# Tuning a minibinder against a rust fungus RNase H-like domain protein

The target was a reverse transcriptase/retrotransposon-derived protein containing an RNase H-like domain, from Austropuccinia psidii MF-1. The sequence used may represent just one domain of it.

Target sequence: MTEERVKAYEELEDSLTNAPFLLIPDSKVPFKLYIDACGEGLGAELHQTQIINDKSVEGPICFISRQIKPTEARYGESQVEFLCLVWSLEKLHYYLDGTVFDLITN

Starting minibinder, 90 residues: MRIRQKREPNGFFIEVENDDPGVPDVTIYAERDEETGEIRFSLESSGESPDVQTVLAMLAVLRVHRRALDPEIYRAMRDLLREALDRAEQ

The predicted pose of the binder on its target:
Amino acid sequence: MTEERVKAYEELEDSLTNAPFLLIPDSKVPFKLYIDACGEGLGAELHQTQIINDKSVEGPICFISRQIKPTEARYGESQVEFLCLVWSLEKLHYYLDGTVFDLITN
Amino acid sequence: MRIRQKREPNGFFIEVENDDPGVPDVTIYAERDEETGEIRFSLESSGESPDVQTVLAMLAVLRVHRRALDPEIYRAMRDLLREALDRAEQ
């Protein structure tokens, strides 16, 4: 095997190792739910802050989004935010049901 | 805000703790007394009346639990939160 092939293998392995990744959820750690809503779409990110290698690390568990429906386009800012919260809690019910979590909005 | 939610065999509660100064912590609960069949419910605030954002968050949490809750408990909590929302918007 040539040194060029070995280098290419090592570079690929480094790239795969450094790719962004989702955390595996830890049911003993509170979730953080970030929501962001606008006139065109709803978005939410579920995060946790976990201890990894003796360091406190916040990272994502999942991302969800959808387009706003035509019937929803007339909603005001607070109504769209409420819609986003309801929708995200419904989609993420598996994680959030019966838990303590932080809600973070902008 | 920090949201705690718990279903009990005979009830449900939602607690919201707020970090911002001057924004109260709020708890709503409802439970059915197994002996009398009566529903006891309350909306409690650590200070001033609940703010709009807290009440909306509680309504959202309540809504996603609707099918899991006793209908009378759901309606009692919903009506209480709607009244609180009306007051907060005035």
């Amino acid at each position: 095997m040539t040194e060029e092939r070995v280098k290419a293998y090592e570079e690929l392995e480094d790239s795969l190792t450094n790719a962004p990744f989702l955390l595996i959820p830890d049911s003993k750690v509170p979730f953080k739910l970030y929501i962001d809503a606008c006139g065109e779409g709803l978005g939410a990110e579920l995060h946790q802050t976990q201890i990894i290698n003796d360091k406190s690390v916040e990272g994502p568990i999942c991302f969800i989004s959808r387009q706003i429906k035509p019937t929803e386009a007339r909603y005001g800012e607070s109504q769209v935010e409420f819609l986003c919260l309801v929708w995200s809690l419904e989609k993420l019910h598996y994680y959030l049901d019966g838990t303590v979590f932080d809600l973070i909005t902008n | 805000m920090r949201i705690r939610q718990k279903r009990e065999p005979n009830g449900f509660f939602i607690e919201v703790e707020n970090d911002d100064p001057g924004v109260p912590d709020v708890t709503i609960y409802a439970e059915r007394d197994e002996e009398t069949g009566e529903i006891r419910f309350s909306l409690e605030s650590s200070g001033e009346s609940p703010d709009v954002q807290t009440v909306l968050a509680m309504l959202a949490v309540l809504r996603v639990h609707r099918r899991a809750l006793d209908p009378e408990i759901y309606r009692a909590m919903r009506d209480l939160l709607r009244e609180a929302l009306d007051r907060a918007e005035q």

The target's site combined a helical surface, including Phe82, Leu85, Val86, Leu89, Glu90, His93 and Leu96, with a strand running from Thr99 to Leu103. Asp97 and Gly98 formed the loop between them.

The starting binder laid its first strand alongside the target's strand, pairing through backbone hydrogen bonds, while its first helix rested against the largely hydrophobic helical surface. Every structure and outcome here reflects a computed view of the interface rather than a laboratory measurement. Each candidate was made from, and compared with, the current lead, meaning the best design up to that point.

## 1. Gln5Ile

Following Gln5Ile, the binder was predicted to hold the target about as tightly as the starting design. In the binder's first strand, Gln5 had hydrogen-bonded to the backbone of target Leu96 and rested against Gly98. Isoleucine instead lay against target Phe101 and made a backbone hydrogen bond with Thr99. The exchanged contacts seemed to balance, and the starting design remained the current lead.

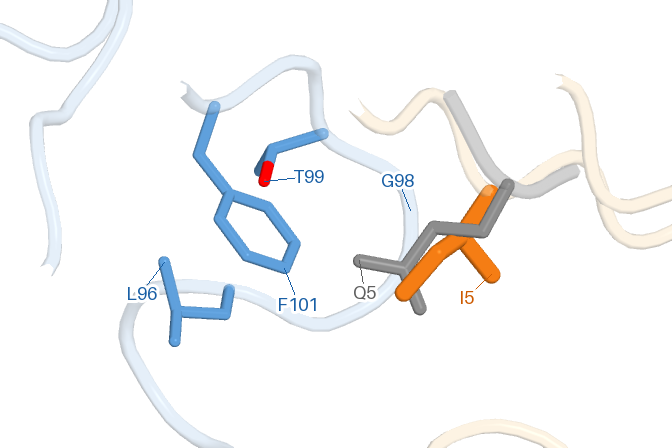
Gln5Ile is shown with the old side chain in gray, the new one in orange, and target Leu96, Gly98, Thr99 and Phe101 in blue. Dashes in these pictures mark polar contacts in a single prediction; the text goes by what most predictions agree on, which may be fewer bonds.

## 2. Tyr29Arg + Phe41Val

In silico, Tyr29Arg + Phe41Val was expected to raise affinity. These positions, in the binder's third and fourth strands, had no consistent contact with the target before or after, and binder Gln5 lost its contact with target Gly98. The contacts did not explain the gain. An effect on the binder's own fold was possible, but neither change could be credited alone. Both were carried forward in the new lead.

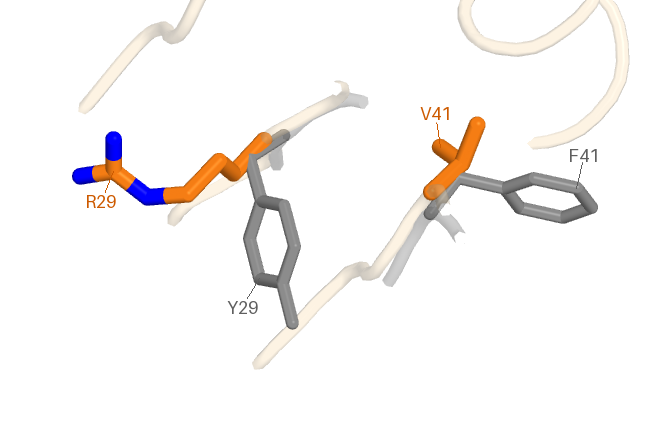
Tyr29Arg + Phe41Val is shown, with no target residue near enough to draw.

## 3. Gln5Ile

With Gln5Ile on the new lead, predicted binding suffered. Here the binder's glutamine had hydrogen-bonded to the backbones of target Leu96 and Thr99 while already touching Phe101. Isoleucine contacted Gly98 and Phe101 and bonded to Thr99 through its backbone, and binder His65 gained a hydrogen bond to target Asp97. With Phe101 already engaged, there may have been less to gain in return for losing the Leu96 bond. The change was dropped.

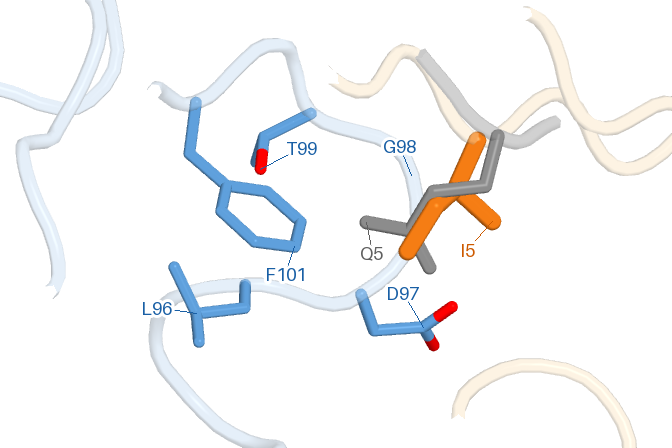
Gln5Ile is shown beside target Leu96, Asp97, Gly98, Thr99 and Phe101.

## 4. Ile3Ala + Leu56Lys

The computed reading of Ile3Ala + Leu56Lys was a probable large loss in affinity. In the binder's first strand, alanine kept the backbone bond and packing with target Phe101 but no longer reached Leu103. In the binder's helix, Lys56 still lay against target Phe82, but Leu59 lost contact with that ring, while Arg63 gained a salt bridge to target Glu90. Reduced hydrophobic cover and a charge beside a nonpolar patch could both have contributed. Neither change was kept.

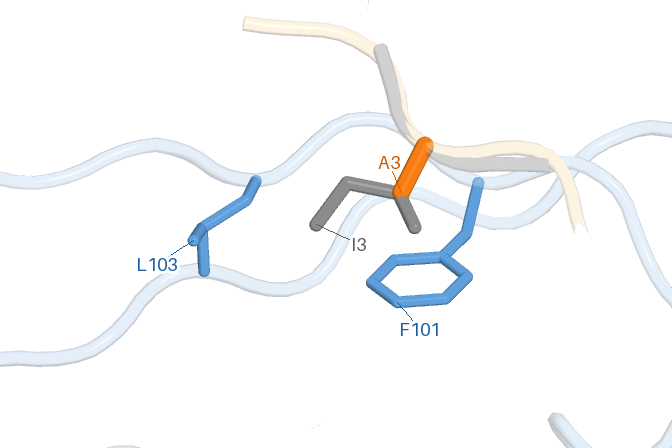
Ile3Ala is shown with target Phe101 and Leu103.

## 5. Arg2Glu + Arg7Pro

Arg2Glu + Arg7Pro against the current lead gave a large predicted binding advantage to the lead. Both arginines in the binder's first strand had formed salt bridges, Arg2 with target Asp102 and Arg7 with target Asp97. Glu2 still touched target Val100 but placed a negative charge near Asp102, and Pro7 made no lasting contact. A new hydrogen bond from binder His65 to Asp97 apparently could not compensate. Lost charge pairing was a likely cause, though proline may also have disturbed the strand.

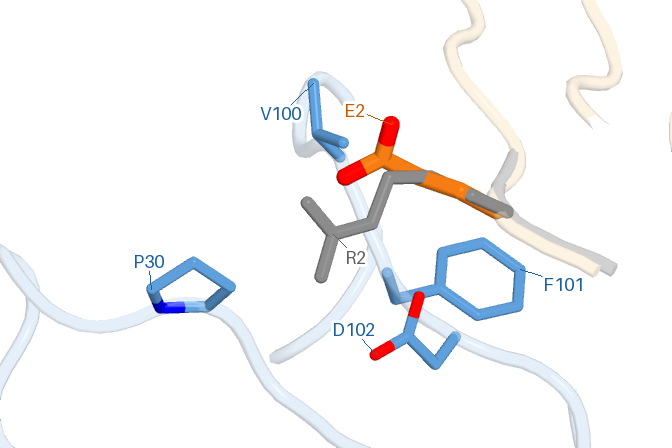
Arg2Glu is shown with target Pro30, Val100, Phe101 and Asp102.

## 6. Met1Glu + Ala60Ile

Once Met1Glu + Ala60Ile was introduced, the modelled interaction weakened sharply. In the current lead, binder Met1 had paired with the backbone of target Leu103 and packed against that residue, while Ala60 in the binder's helix sat against target Phe82 and Leu85. The candidate could not be placed reliably on the target, so its contacts were unknown. Glutamate may have suited Leu103 poorly, or the branched isoleucine may have crowded the helices. Both were discarded.

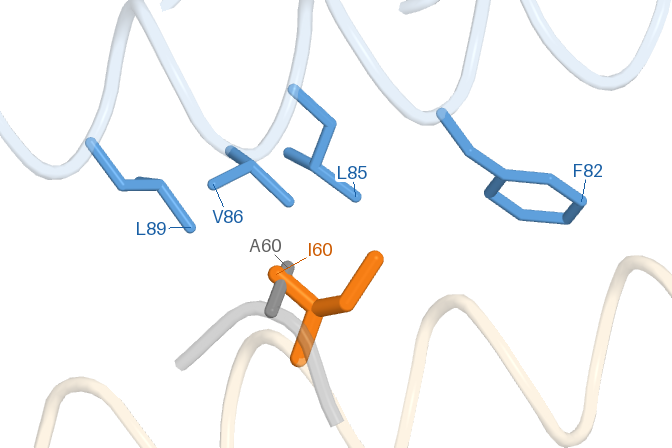
Ala60Ile is shown with target Phe82, Leu85, Val86 and Leu89.

## 7. His65Phe

Following His65Phe, the binder was predicted to bind less tightly. His65, in the binder's helix, had only grazed target His93 and Asp97. Phenylalanine pressed against both, and binder Gln5 gained a hydrogen bond to the backbone of target Gly98. More contact did not help, perhaps because a nonpolar ring screened the aspartate from water without offering a hydrogen bond in return. The current lead stood.

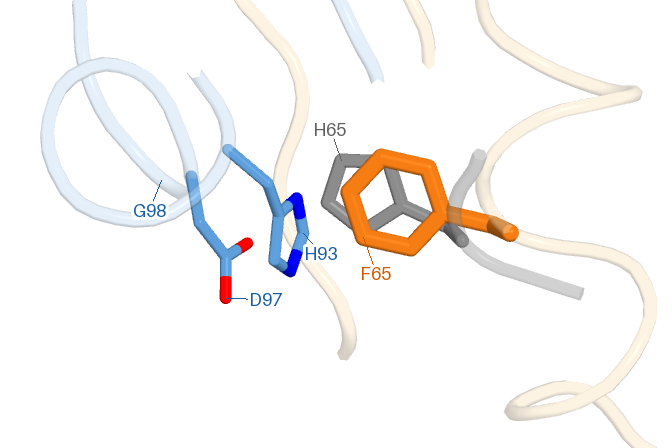
His65Phe is shown with target His93, Asp97 and Gly98.

## 8. Gln5Leu + Ala60Gly

In silico, Gln5Leu + Ala60Gly was expected to lower affinity greatly. Binder Leu5 kept contact with target Phe101 but lost the hydrogen bonds to Leu96 and Thr99. Where binder Ala60 had nestled against target Phe82 and Leu85, glycine only skimmed Phe82, Val86 and Leu89, and binder Leu59 lost Phe82 too. Glycine removes a methyl group and tends to loosen helices, so the pair may have compromised both halves of the interface. It was set aside.

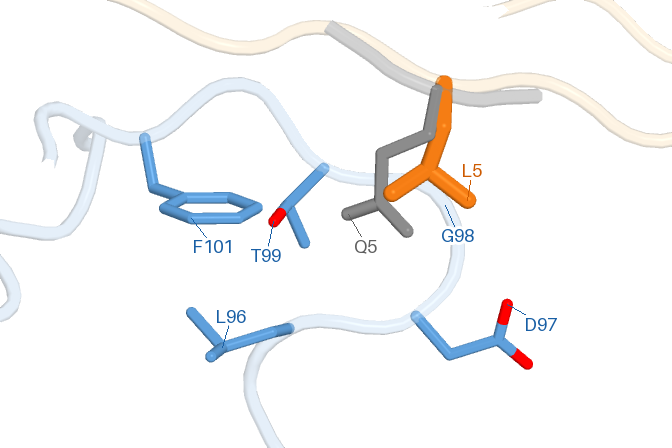
Gln5Leu is shown with target Leu96, Asp97, Gly98, Thr99 and Phe101.

## 9. Ile3Val

With Ile3Val, predicted binding was essentially unaffected. Valine preserved the backbone bond and packing with target Phe101 while giving up contact with Leu103, which therefore seemed dispensable at this position. Like isoleucine, valine is hydrophobic and beta-branched, a shape well suited to strands. With no clear gain, the current lead kept Ile3.

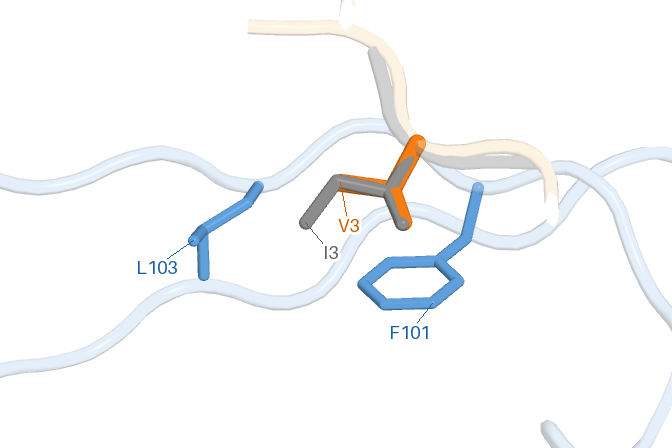
Ile3Val is shown beside target Phe101 and Leu103.

## 10. Arg2Lys

The computed verdict on Arg2Lys was a probable loss in affinity. Lysine retained the positive charge and the contact with target Val100, but the salt bridge to Asp102 disappeared. This suggested that charge alone was insufficient, and that arginine's longer reach and broad guanidinium group better matched the carboxylate. Arg2 stayed in the binder.

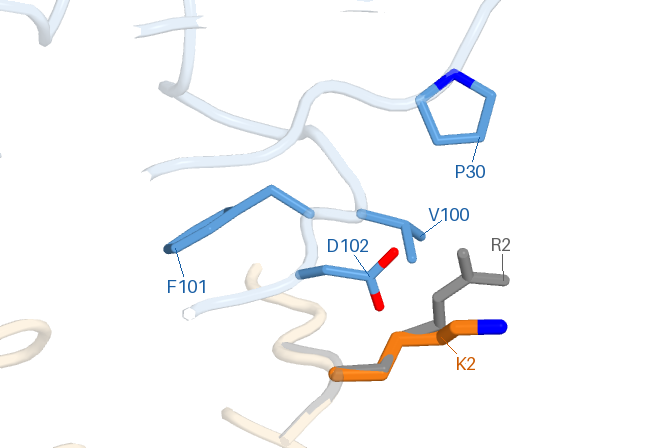
Arg2Lys is shown beside target Pro30, Val100, Phe101 and Asp102.

## 11. Arg4Gly

Arg4Gly against the current lead gave the predicted binding advantage to the candidate. Arg4, in the binder's first strand, had leaned on target Val100 without forming a salt bridge to the target. Glycine only brushed Thr99 and Val100, while binder Gln5 regained contact with target Gly98. Removing a bulky side chain may have let the strand settle differently, although the contacts offered no firm explanation. This candidate became the current lead.

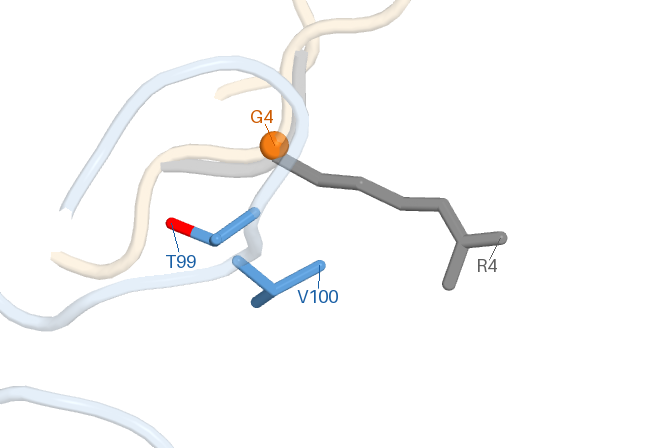
Arg4Gly is shown with target Thr99 and Val100.

## 12. Gln5Ile + His65Phe

Once Gln5Ile + His65Phe was introduced, the modelled interaction became much weaker. Binder position 5 exchanged its hydrogen bond to target Leu96 and packing against Gly98 for backbone bonds with Gly98 and Thr99 and contact with Phe101. Binder Phe65 lay against target Asp97, which histidine had scarcely reached, and binder Leu59 lost target Phe82. Removing two polar side chains near the target's loop plausibly cost more than the new contacts returned. Neither change was retained.

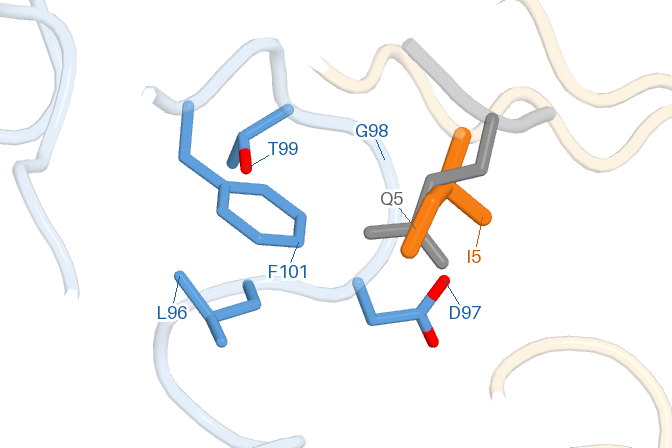
The Gln5Ile change of this pair is shown with target Leu96, Asp97, Gly98, Thr99 and Phe101.

## 13. Gln5Ile

Following Gln5Ile alone, the binder was predicted to bind less tightly than the current lead. Isoleucine again gave up target Leu96 and Gly98 for a backbone bond with Thr99 and packing against Phe101. Binder His65 gained contact with target His93 and a hydrogen bond to Asp97, apparently too little to compensate. The loss was smaller than in candidate 12, suggesting that His65Phe had added to the damage there.

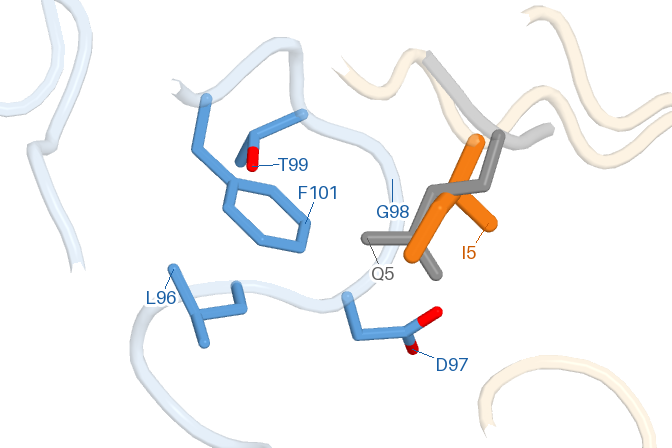
Gln5Ile is shown near target Leu96, Asp97, Gly98, Thr99 and Phe101.

## 14. Gln5Ile + Gln53Asp

In silico, Gln5Ile + Gln53Asp was expected to lower affinity. Position 53, in the binder's helix, had no persistent target contact as either residue. Binder Ile5 and His65 made the same contacts as in candidate 13, and the outcome was similar. The loss therefore probably came from Gln5Ile, with no evident rescue by the aspartate, and the current lead was unchanged.

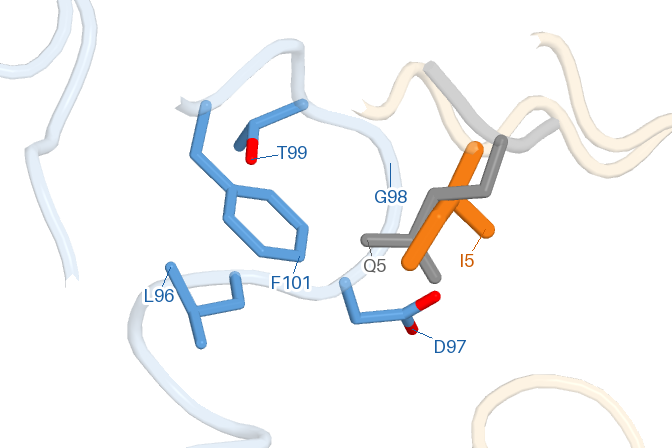
Gln5Ile from this pair is shown among target Leu96, Asp97, Gly98, Thr99 and Phe101.

## 15. His65Phe

With His65Phe alone on the current lead, predicted binding suffered badly. Histidine's faint contacts with target His93 and Asp97 gave way to a phenyl ring against Asp97. Binder Gln5 gained a hydrogen bond to the backbone of target Thr99 but lost contact with Gly98. As in candidate 7, a nonpolar ring beside a carboxylate seemed a poor match, and histidine was retained.

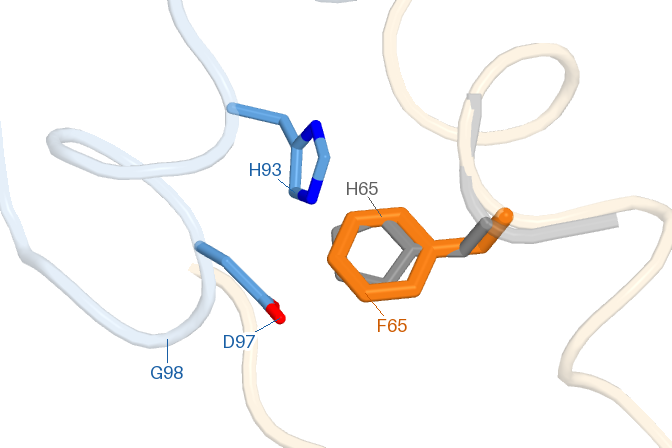
His65Phe is shown beside target His93, Asp97 and Gly98.

## 16. Lys6Pro

The computed reading of Lys6Pro was a probable loss in affinity. Neither residue at this position in the binder's first strand made sustained contact with the target. Binder Gln5 traded its contact with target Gly98 for a bond to the Thr99 backbone, and binder His65 bonded to target Asp97. These shifts did not clearly explain the loss. Proline restricts the backbone and lacks an amide hydrogen, so it may have distorted the strand. It was not kept.

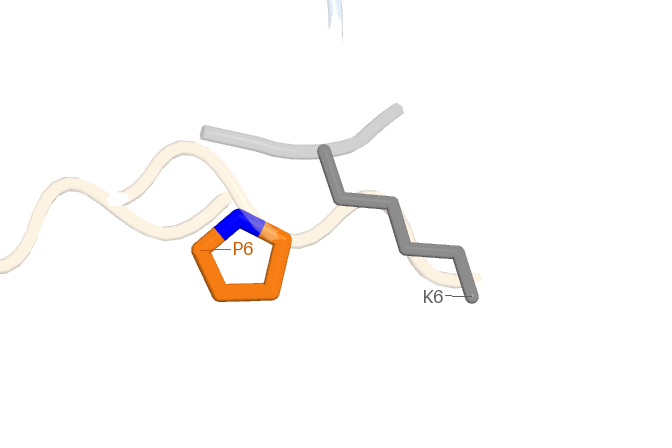
Lys6Pro is shown, with no target residue close enough to appear.

## The final design and what the predictions favored

The best design overall was candidate 11, carrying Arg4Gly + Tyr29Arg + Phe41Val. It was predicted to bind better than the starting design, with a confidently modelled interface.

Final sequence: MRIGQKREPNGFFIEVENDDPGVPDVTIRAERDEETGEIRVSLESSGESPDVQTVLAMLAVLRVHRRALDPEIYRAMRDLLREALDRAEQ

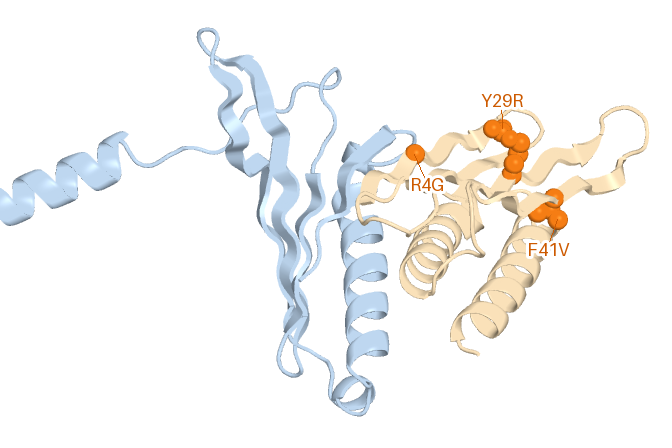
The final complex is shown with the target in pale blue, the binder in pale orange, and side chains that differ from the start as orange spheres.

Along the target's strand, the predictions favored backbone pairing supported by hydrophobic side chains: binder Met1 against target Leu103, and isoleucine or valine at binder position 3 against target Phe101. They preferred arginine over lysine at position 2 for target Asp102, glycine over arginine at position 4, and, in both improved leads, glutamine at position 5 for the backbone of target Leu96. Binder Arg7 supplied a salt bridge to target Asp97.

On the helical surface, the favored design set binder Leu56, Leu59 and a small Ala60 around target Phe82, with Arg63 against target Val86 and Val64 against target Leu89 and Glu90. Binder positions 1, 7, 56 and 60 were changed only in pairs, and 59, 63 and 64 never, so their individual needs remained less certain. Away from the interface, Arg29 and Val41 were favored together.

The predictions argued against phenylalanine at binder position 65 and proline in the pairing strand. More tentatively, they disfavored negative charge near target Asp102, new charges against the hydrophobic patches, and either enlarging or removing the side chain of binder Ala60.